# Side-chain replacements in a nanobody directed at a DUF1033 protein

A helical tryptophan, set among other aromatic rings and many acidic side chains, marked the site examined on the DUF1033 domain-containing protein from Staphylococcaceae. All structures described here were computed, and the binding outcomes were judged from their interfaces rather than measured.

The target sequence was: MFKVVLLTADYEGWWFFSDWQEHVQVTINCESYKEMELQYIKMCKLLDQKYKVKQTGKYGITSFYNTCDIRYCDDCDDDVQIYHTPLMLIDGKLCEEHVKYLNFLK

The starting nanobody was: DVQLVESGGGLVQAGGSLRLSCAASGFTFSKRRMYWGRQAPGKGREWVSGINSKGLDTYYADSVKGRFTISRDNAKNTLYLQMNNLKPEDTALYYCARNPPIPSPNAYWGQGTQVTVSS

Backbone model:
Amino acid sequence: MFKVVLLTADYEGWWFFSDWQEHVQVTINCESYKEMELQYIKMCKLLDQKYKVKQTGKYGITSFYNTCDIRYCDDCDDDVQIYHTPLMLIDGKLCEEHVKYLNFLK
Amino acid sequence: DVQLVESGGGLVQAGGSLRLSCAASGFTFSKRRMYWGRQAPGKGREWVSGINSKGLDTYYADSVKGRFTISRDNAKNTLYLQMNNLKPEDTALYYCARNPPIPSPNAYWGQGTQVTVSS
């Protein structure tokens, strides 16, 4: 089962903390690894157009955000930075090698 | 109002161990994810490890995996980093943060504690 998910959370998605499923905004089910890669790249391109900052972390995962996108965290009683991170999943497990979206732009 | 105070650094021979502590105040520590980062001379800041609010999920940079252990004591508002089998390349200023240890205008981290590993 190949999936691309979009996490919107107060952490970059490469951390993949156990509460990650609570932060999924979009799920794309794919029929193959190749389709998953194409959908991942497509989602990265859309996010790059919406958000001013991008950073790449562990496993080649890219996170997107605007520094002004701050939300109040009720549980924290504090403001937190919001990040948008597309992830590739195989059988519910995080891929440990993501397509480096920037390489397709070069 | 937010304060993060690191301690436990020092000079140690290669192969040795150190335990870093980070005392937190000014926010609800038990509800926040916490991180360790480091900065070696002449290099940018890099993440070392992260831990969720309950202390159940931990993550490590590949360069430290198997040697370093992050933990927390929410009753004492304290974050820890146990560093074993230290190498000269671990020499850096170590700091704790309540945001991921990559540059962000909303990141908050402490002043750091120096770790120096001699061969």

Residues are numbered sequentially along each chain, without an antibody numbering scheme. In the starting model, binder Tyr35, Trp47, Tyr59, Pro100 and Pro101 surrounded that tryptophan, target Trp15. Binder Arg33 formed salt bridges with target Asp10 and Asp19, while binder Arg32 and Arg98 paired with target Asp78. Each round made replacements in the binding loops (CDR1, CDR2 and CDR3) of the baseline, the best design up to that point, and was compared with it.

## Round 1: phenylalanine 27 to methionine and asparagine 106 to phenylalanine

Predicted affinity fell with these replacements, and neither was kept. In CDR3, Asn106 had hydrogen-bonded to the backbone of target Thr67 and rested against target Ile70, whereas phenylalanine, which has no polar side-chain group, found no lasting partner. In CDR1, Met27 gave up a glancing contact with target Asp78. Some packing against target Trp14, Trp15 and Lys58 also disappeared.

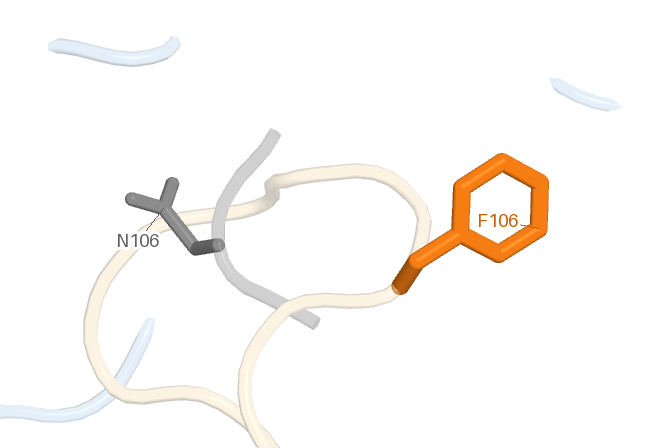
Asparagine 106 to phenylalanine, with the old side chain gray and the new one orange; target residues, blue in other close-ups, are too distant to appear. These views use one predicted model apiece and draw its polar contacts as dashes; the text follows the consensus of the predictions, so the two can differ.

## Round 2: arginine 32 to tyrosine and glycine 50 to phenylalanine

This pair decreased predicted affinity and was discarded. The variant could not be placed reliably on the target, so any explanation is an inference from the baseline. Tyrosine could not reproduce the salt bridge from CDR1 Arg32 to target Asp78, and a ring in place of CDR2 Gly50 may have crowded target Trp15.

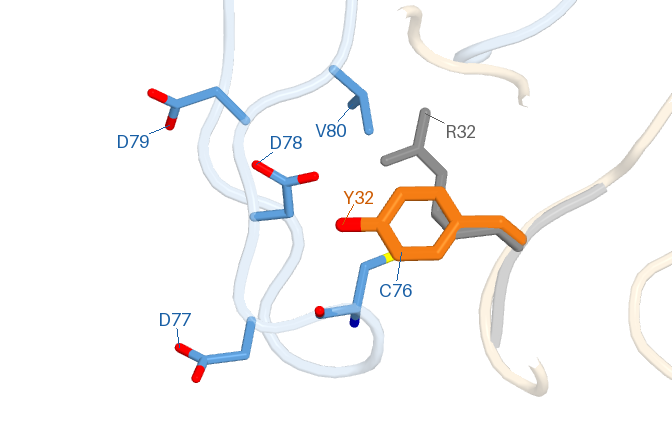
Arginine 32 to tyrosine, shown with target Cys76, Asp78 and Val80.

## Round 3: aspartate 57 to glutamine and asparagine 106 to tryptophan

Predicted affinity fell sharply, leaving the baseline unchanged. Asp57 in CDR2 had hydrogen-bonded to the backbone and side chain of target Ser18, and binder Asn106 to the backbone of target Thr67. Larger residues may have fitted these close approaches poorly, although no dependable model of the complex emerged.

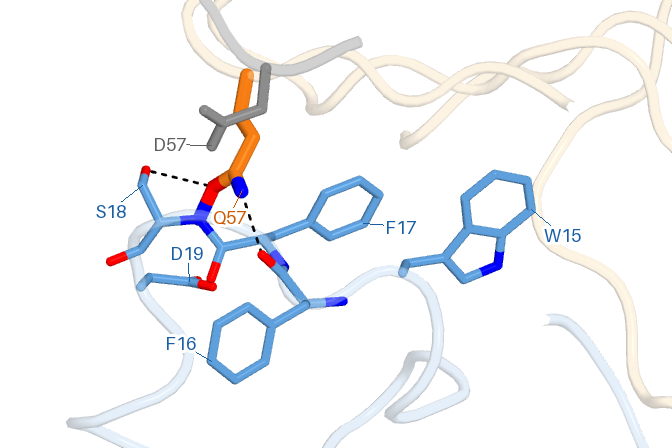
Aspartate 57 to glutamine, beside target Phe17, Ser18 and Asp19.

## Round 4: arginine 98 to leucine and proline 105 to methionine

These CDR3 replacements brought a decrease in predicted affinity and were set aside. The new contacts were uncertain, but leucine lacked the charge that had paired binder Arg98 with target Asp78. Removing binder Pro105, which lay against target Thr67, may also have loosened the loop.

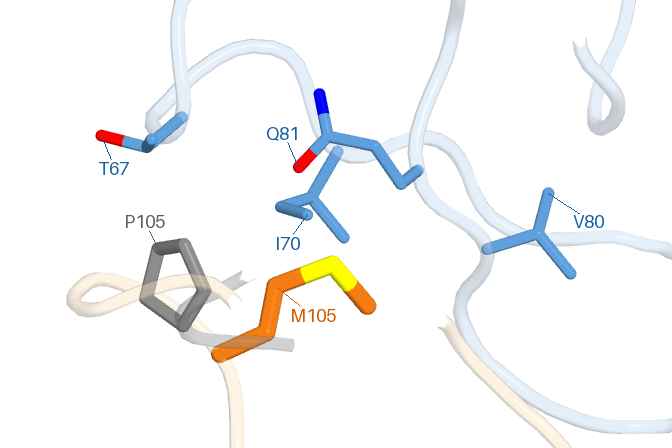
Proline 105 to methionine, shown with target Thr67 and Ile70.

## Round 5: arginine 98 to glutamate and isoleucine 102 to leucine

A large fall in predicted affinity followed, and the starting design remained the baseline. No trustworthy arrangement of the chains was found. Glutamate would be expected to repel target Asp78, which arginine had attracted, while the altered branching at binder position 102 could have disturbed packing with target Trp14 and Gln55.

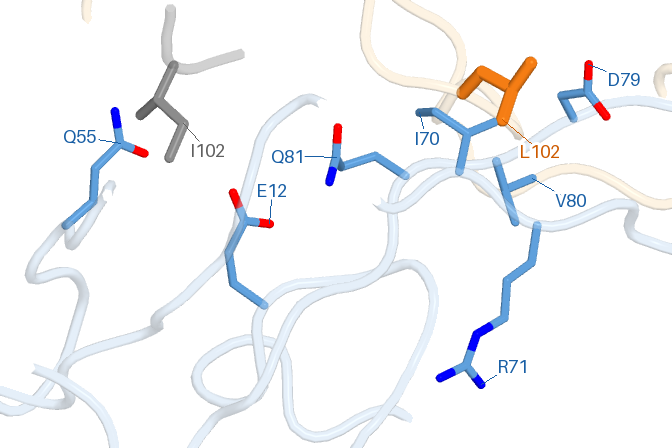
Isoleucine 102 to leucine, shown with target Glu12, Gln55 and Gln81.

## Round 6: arginine 33 to tyrosine and proline 101 to asparagine

Predicted affinity rose, and both replacements entered the baseline. In CDR1, Tyr33 surrendered the salt bridges to target Asp10 and Asp19, but still lay against target Tyr11 and Phe17 and now hydrogen-bonded to that same Asp19. A ring bearing a hydroxyl plausibly suited this partly aromatic, partly acidic patch.

In CDR3, Asn101 exchanged proline's contact with target Trp15 for hydrogen bonds to target Glu12 and Gln55 and packing against target Tyr83. Elsewhere, binder Phe27 and Thr28 engaged target Asp78 and Cys76, respectively, while binder Ile102 lost its contacts. The gain could not be assigned to either replacement alone.

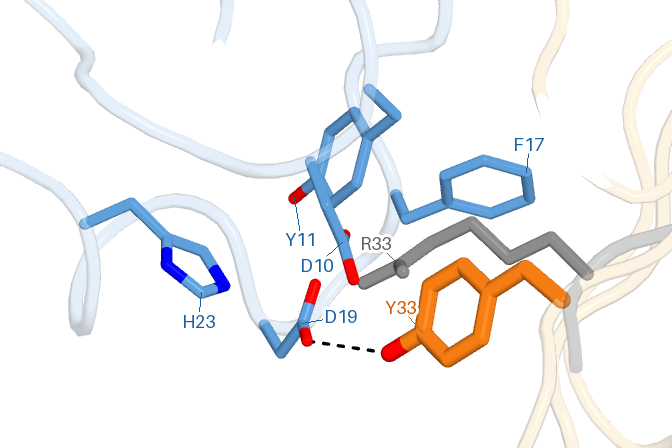
Arginine 33 to tyrosine, among target Asp10, Tyr11, Phe17, Asp19 and His23.

## Round 7: leucine 56 to serine and serine 104 to leucine

With this pair, predicted affinity increased, and the variant became the baseline. Neither position, in CDR2 and CDR3 respectively, touched the target consistently before or after. Binder Arg32 gained a hydrogen bond to the backbone of target Asp79, but the contacts did not otherwise explain the improvement.

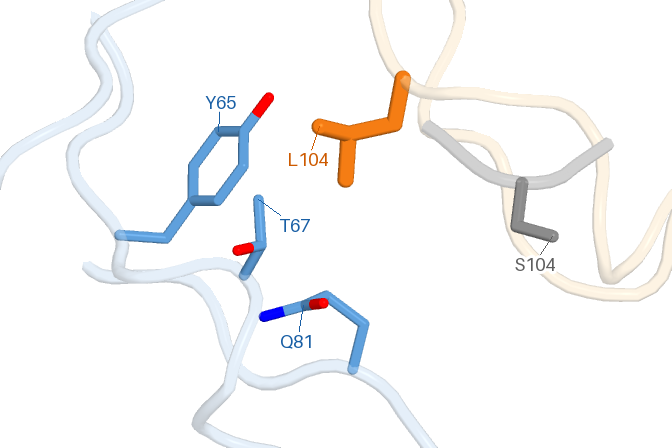
Serine 104 to leucine, shown with target Tyr65, Thr67 and Gln81.

## Round 8: aspartate 57 to serine and arginine 98 to histidine

Predicted affinity decreased steeply, so the pair was dropped. The binder's placement became uncertain. Histidine, shorter than arginine and mostly neutral, probably could not sustain the salt bridge to target Asp78. The accompanying replacement at binder position 57, which met target Phe17 and Ser18, could not be judged separately.

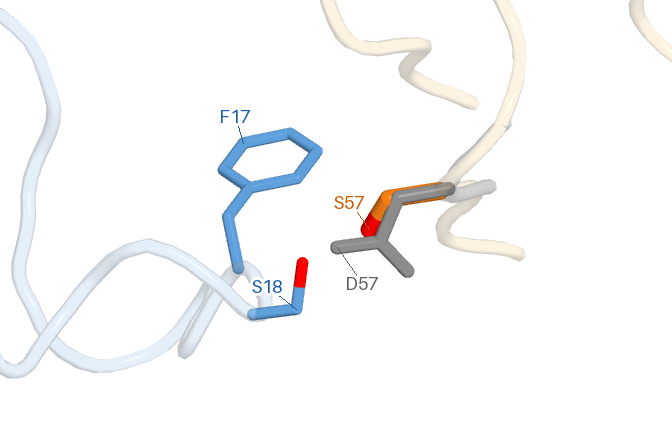
Aspartate 57 to serine, shown with target Phe17 and Ser18.

## Round 9: proline 100 to tyrosine and proline 103 to glutamine

Replacing these CDR3 prolines made predicted affinity fall far below that of the baseline, which was retained. Binder Tyr100 kept contact with target Glu12 and Trp15 but traded target Tyr11 for Trp14, while Gln103, like its predecessor, had no stable partner. Despite some new packing elsewhere, binder Tyr35 lost target Phe17, and binder Arg32 its bond to target Asp79. Added bulk or a less constrained loop may have shifted the interface.

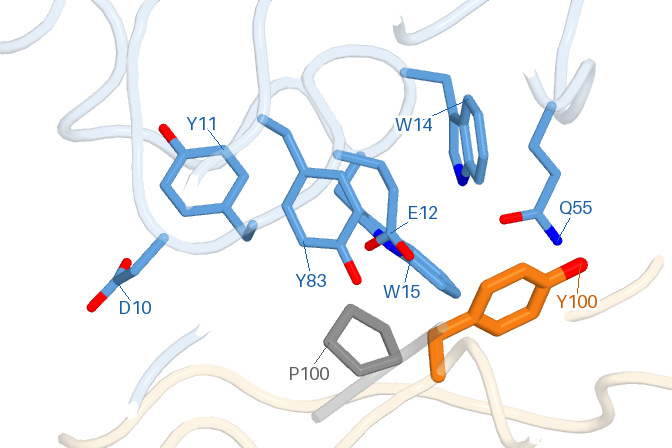
Proline 100 to tyrosine, among target Tyr11, Glu12, Trp14 and Trp15.

## Round 10: aspartate 57 to tryptophan and asparagine 101 to lysine

The result was a large decrease in predicted affinity, and neither replacement was adopted. In the baseline, binder Asp57 hydrogen-bonded to target Ser18, and binder Asn101 now bonded to target Tyr65 while lying against target Tyr83. Tryptophan and lysine may have been too large for these polar contacts, but the variant gave no reliable geometry to check.

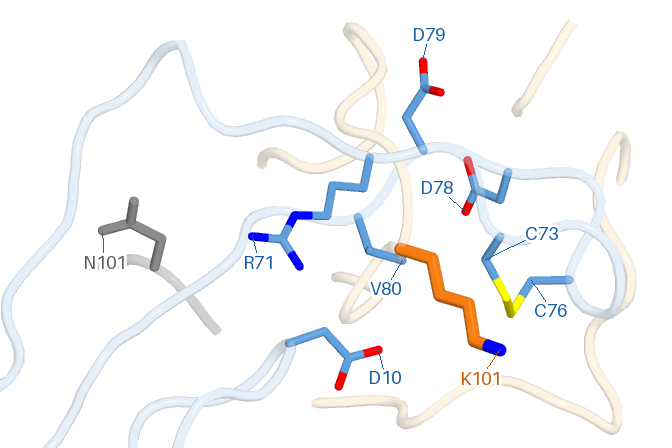
Asparagine 101 to lysine, shown with target Asp10, Arg71, Asp78 and Asp79.

## Round 11: arginine 32 to leucine and arginine 98 to glutamate

Predicted affinity fell heavily, and the baseline stood. Both binder arginines had formed salt bridges with target Asp78. Exchanging them for a hydrocarbon and an acid probably turned attraction into repulsion along this aspartate-rich stretch, consistent with the lack of a well-defined complex.

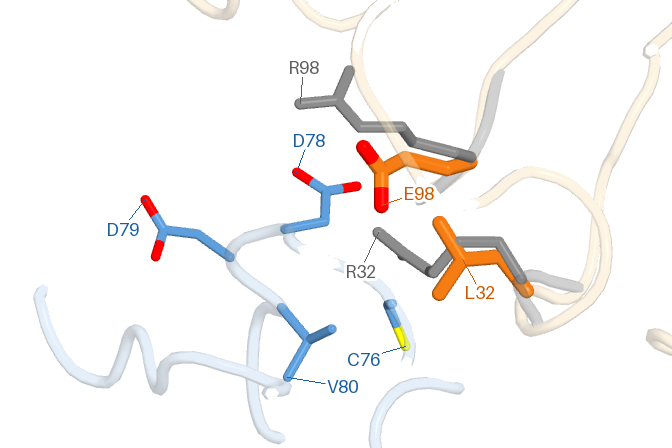
Arginine 32 to leucine and arginine 98 to glutamate, shown with target Cys76, Asp78 and Asp79.

## Round 12: arginine 32 to tyrosine and leucine 104 to tyrosine

These tyrosines decreased predicted affinity greatly and were not kept. Binder Tyr32 still touched target Cys76, but lost the salt bridge to target Asp78 and the hydrogen bond to the Asp79 backbone. Nearby, binder Phe27 and Thr28 also lost contacts. New packing between binder Tyr104 and target Ile70 apparently did not compensate for the loosening of CDR1.

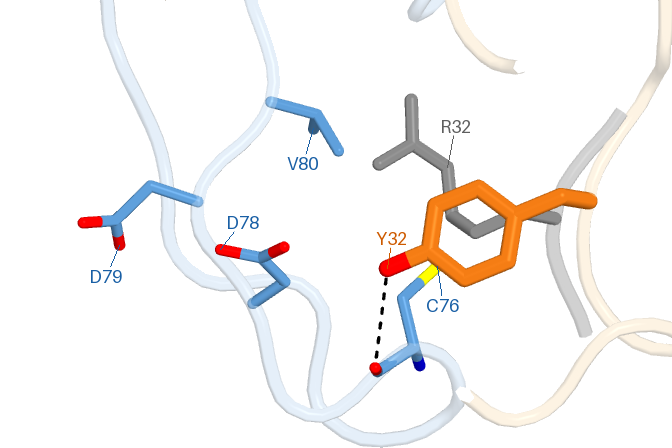
Arginine 32 to tyrosine, beside target Cys76, Asp78, Asp79 and Val80.

## Round 13: serine 53 to arginine and lysine 54 to aspartate

Predicted affinity rose with these adjacent CDR2 replacements, and both were carried forward. Where Ser53 had made no lasting contact, Arg53 formed salt bridges with target Asp19 and Glu22; position 54 stayed unengaged. A long cation reaching acidic groups offered a plausible explanation, though it was not tested alone. Binder Arg32 also gained target Asp10 and Val80 as partners, while the salt bridge from binder Asp62 to target Lys58 was lost.

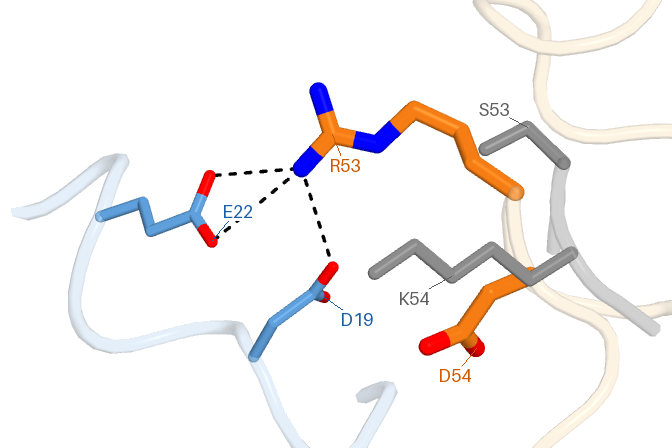
Serine 53 to arginine and lysine 54 to aspartate, shown with target Asp19 and Glu22.

## Round 14: aspartate 57 to serine and asparagine 106 to serine

Predicted affinity was essentially unchanged, so the baseline was retained. Binder Ser57 preserved the hydrogen bond to the backbone of target Ser18 and also touched target Phe17. Binder position 106, by now out of steady contact, gained nothing from serine. This tolerance suggested that losing Arg98 had been the main problem in round 8.

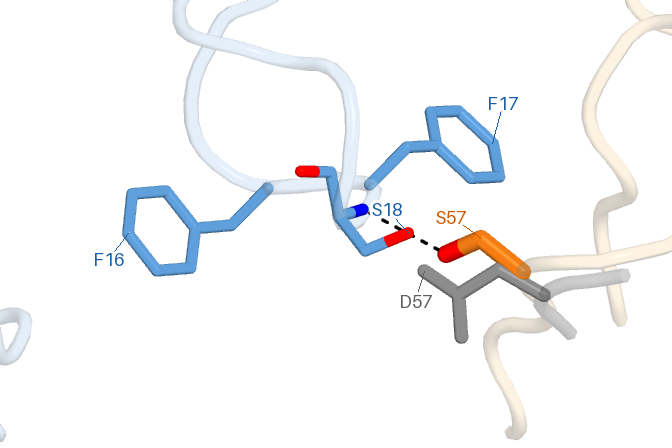
Aspartate 57 to serine, beside target Phe16, Phe17 and Ser18.

## Round 15: tyrosine 33 to aspartate and asparagine 99 to tyrosine

A steep fall in predicted affinity ruled out this pair. Binder Tyr33 had rested against target Tyr11 and Phe17 and hydrogen-bonded to target Asp19 and His23; aspartate removed the ring and presumably brought like charges together. In CDR3, a bulky tyrosine may have disrupted the hydrogen bond that Asn99 had made to target Tyr83. The variant's own contacts could not be established.

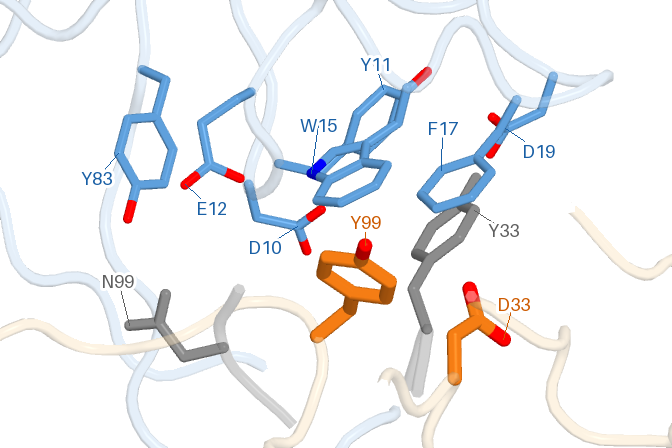
Tyrosine 33 to aspartate and asparagine 99 to tyrosine, shown with target Tyr11, Phe17, Asp19 and Tyr83.

## Round 16: aspartate 57 to serine and proline 103 to phenylalanine

Predicted affinity increased, and the baseline took on both replacements. Binder Phe103 lay against target Gln55, which proline had not engaged, and Ser57 again held the backbone of target Ser18. Hydrogen bonds appeared from binder Asn52 to target Asp19 and from binder Asn101 to target Tyr83. Because the pair containing Ser57 had been neutral in round 14, phenylalanine was the likelier contributor, although it was never introduced alone.

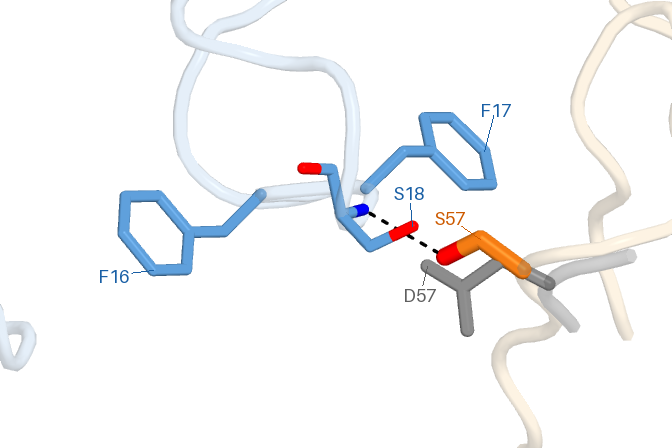
Aspartate 57 to serine, with the target segment from Phe16 to Ser18.

## Round 17: phenylalanine 103 to threonine and leucine 104 to glycine

Shortening these CDR3 side chains decreased predicted affinity, and the baseline was kept. Binder Phe103 had contacted target Gln55, and Leu104 had by now settled against target Gln81. Neither smaller residue maintained contact, and binder Asn99 lost its hydrogen bond to target Tyr83. Reduced packing surface and the flexibility of glycine were both plausible causes.

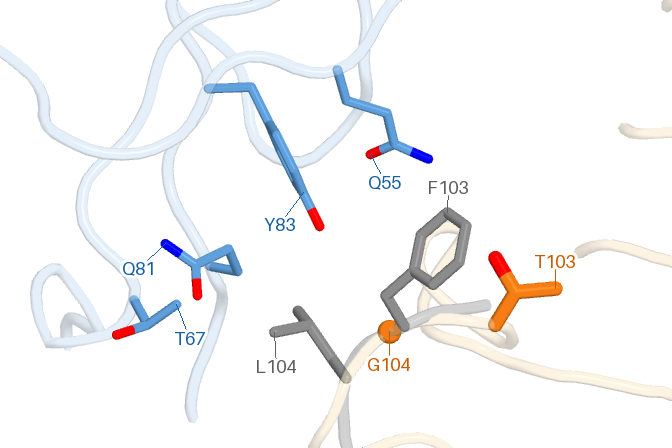
Phenylalanine 103 to threonine and leucine 104 to glycine, shown with target Gln55, Gln81 and Tyr83.

## Round 18: tyrosine 35 to methionine and asparagine 52 to lysine

Predicted affinity fell by a wide margin, and the variant was discarded. Its orientation on the target was unresolved. In CDR1, methionine lacked the flat ring that Tyr35 had set against target Trp15 and Phe17. In CDR2, lysine may have been too long to replace Asn52 beside target Phe17 and Asp19, despite its complementary charge.

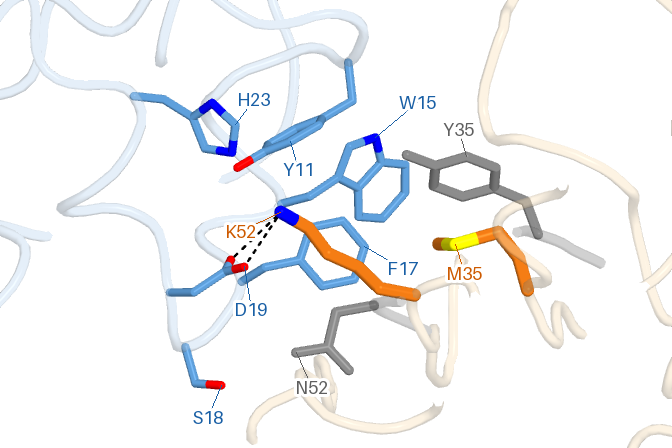
Tyrosine 35 to methionine and asparagine 52 to lysine, shown with target Trp15, Phe17 and Asp19.

## Round 19: tyrosine 35 to isoleucine and arginine 53 to asparagine

These replacements sharply decreased predicted affinity, leaving the baseline in place. Binder Ile35 retained contact with target Trp15 but not Phe17, and Asn53 lost the salt bridge to target Glu22. Binder Arg32 and Tyr33 gained other partners but let go of target Asp10 and Asp19, respectively. Either replacement could have driven the loss.

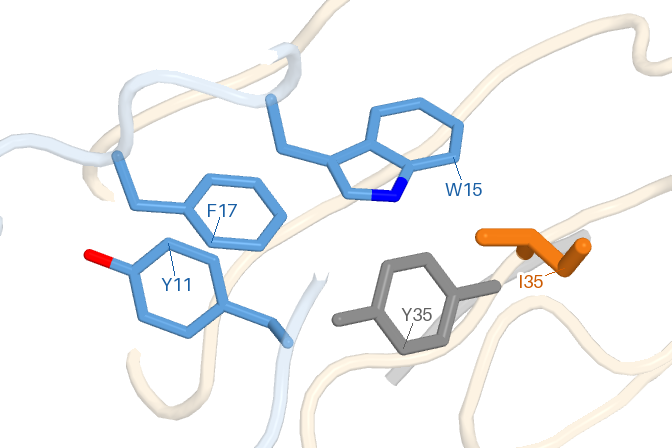
Tyrosine 35 to isoleucine, beside target Tyr11, Trp15 and Phe17.

## The accumulated replacements

The best design was the baseline established in round 16, with a predicted affinity far above that of the start. It carried Tyr33 and Asn101 from round 6, Ser56 and Leu104 from round 7, Arg53 and Asp54 from round 13, and Ser57 and Phe103 from round 16, and its interface was modelled with confidence.

Its sequence was: DVQLVESGGGLVQAGGSLRLSCAASGFTFSKRYMYWGRQAPGKGREWVSGINRDGSSTYYADSVKGRFTISRDNAKNTLYLQMNNLKPEDTALYYCARNPNIFLPNAYWGQGTQVTVSS

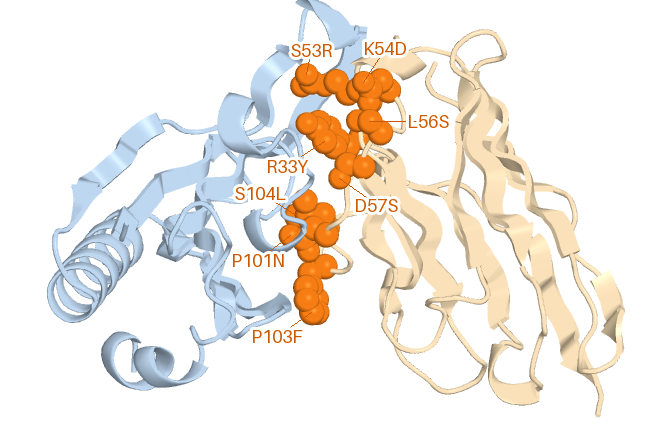
The final complex, with the target pale blue, the binder pale orange and side chains that differ from the start as orange spheres.

The predictions favored a binder that met the target's acidic groups with arginine: at positions 32 and 98 for target Asp78, and at 53 for target Glu22. Against the aromatic patch of target Tyr11, Trp15 and Phe17, they favored binder Tyr33, Tyr35 and a compact Pro100, alongside the unaltered Trp47 and Tyr59. Modest polar side chains suited the hydrogen-bonding positions, with binder Asn52 facing target Asp19, serine or aspartate at 57 facing target Ser18, and binder Asn99 and Asn101 facing target Tyr83. Large nonpolar residues at binder positions 103 and 104 added packing against target Gln55 and Gln81.

Because replacements came in pairs, these individual preferences remain inferences. Within that limit, the predictions argued against removing those arginines, placing acids at binder positions 33 or 98, giving up the ring at 35, and introducing long or bulky side chains at 52, 57 or 99 to 101.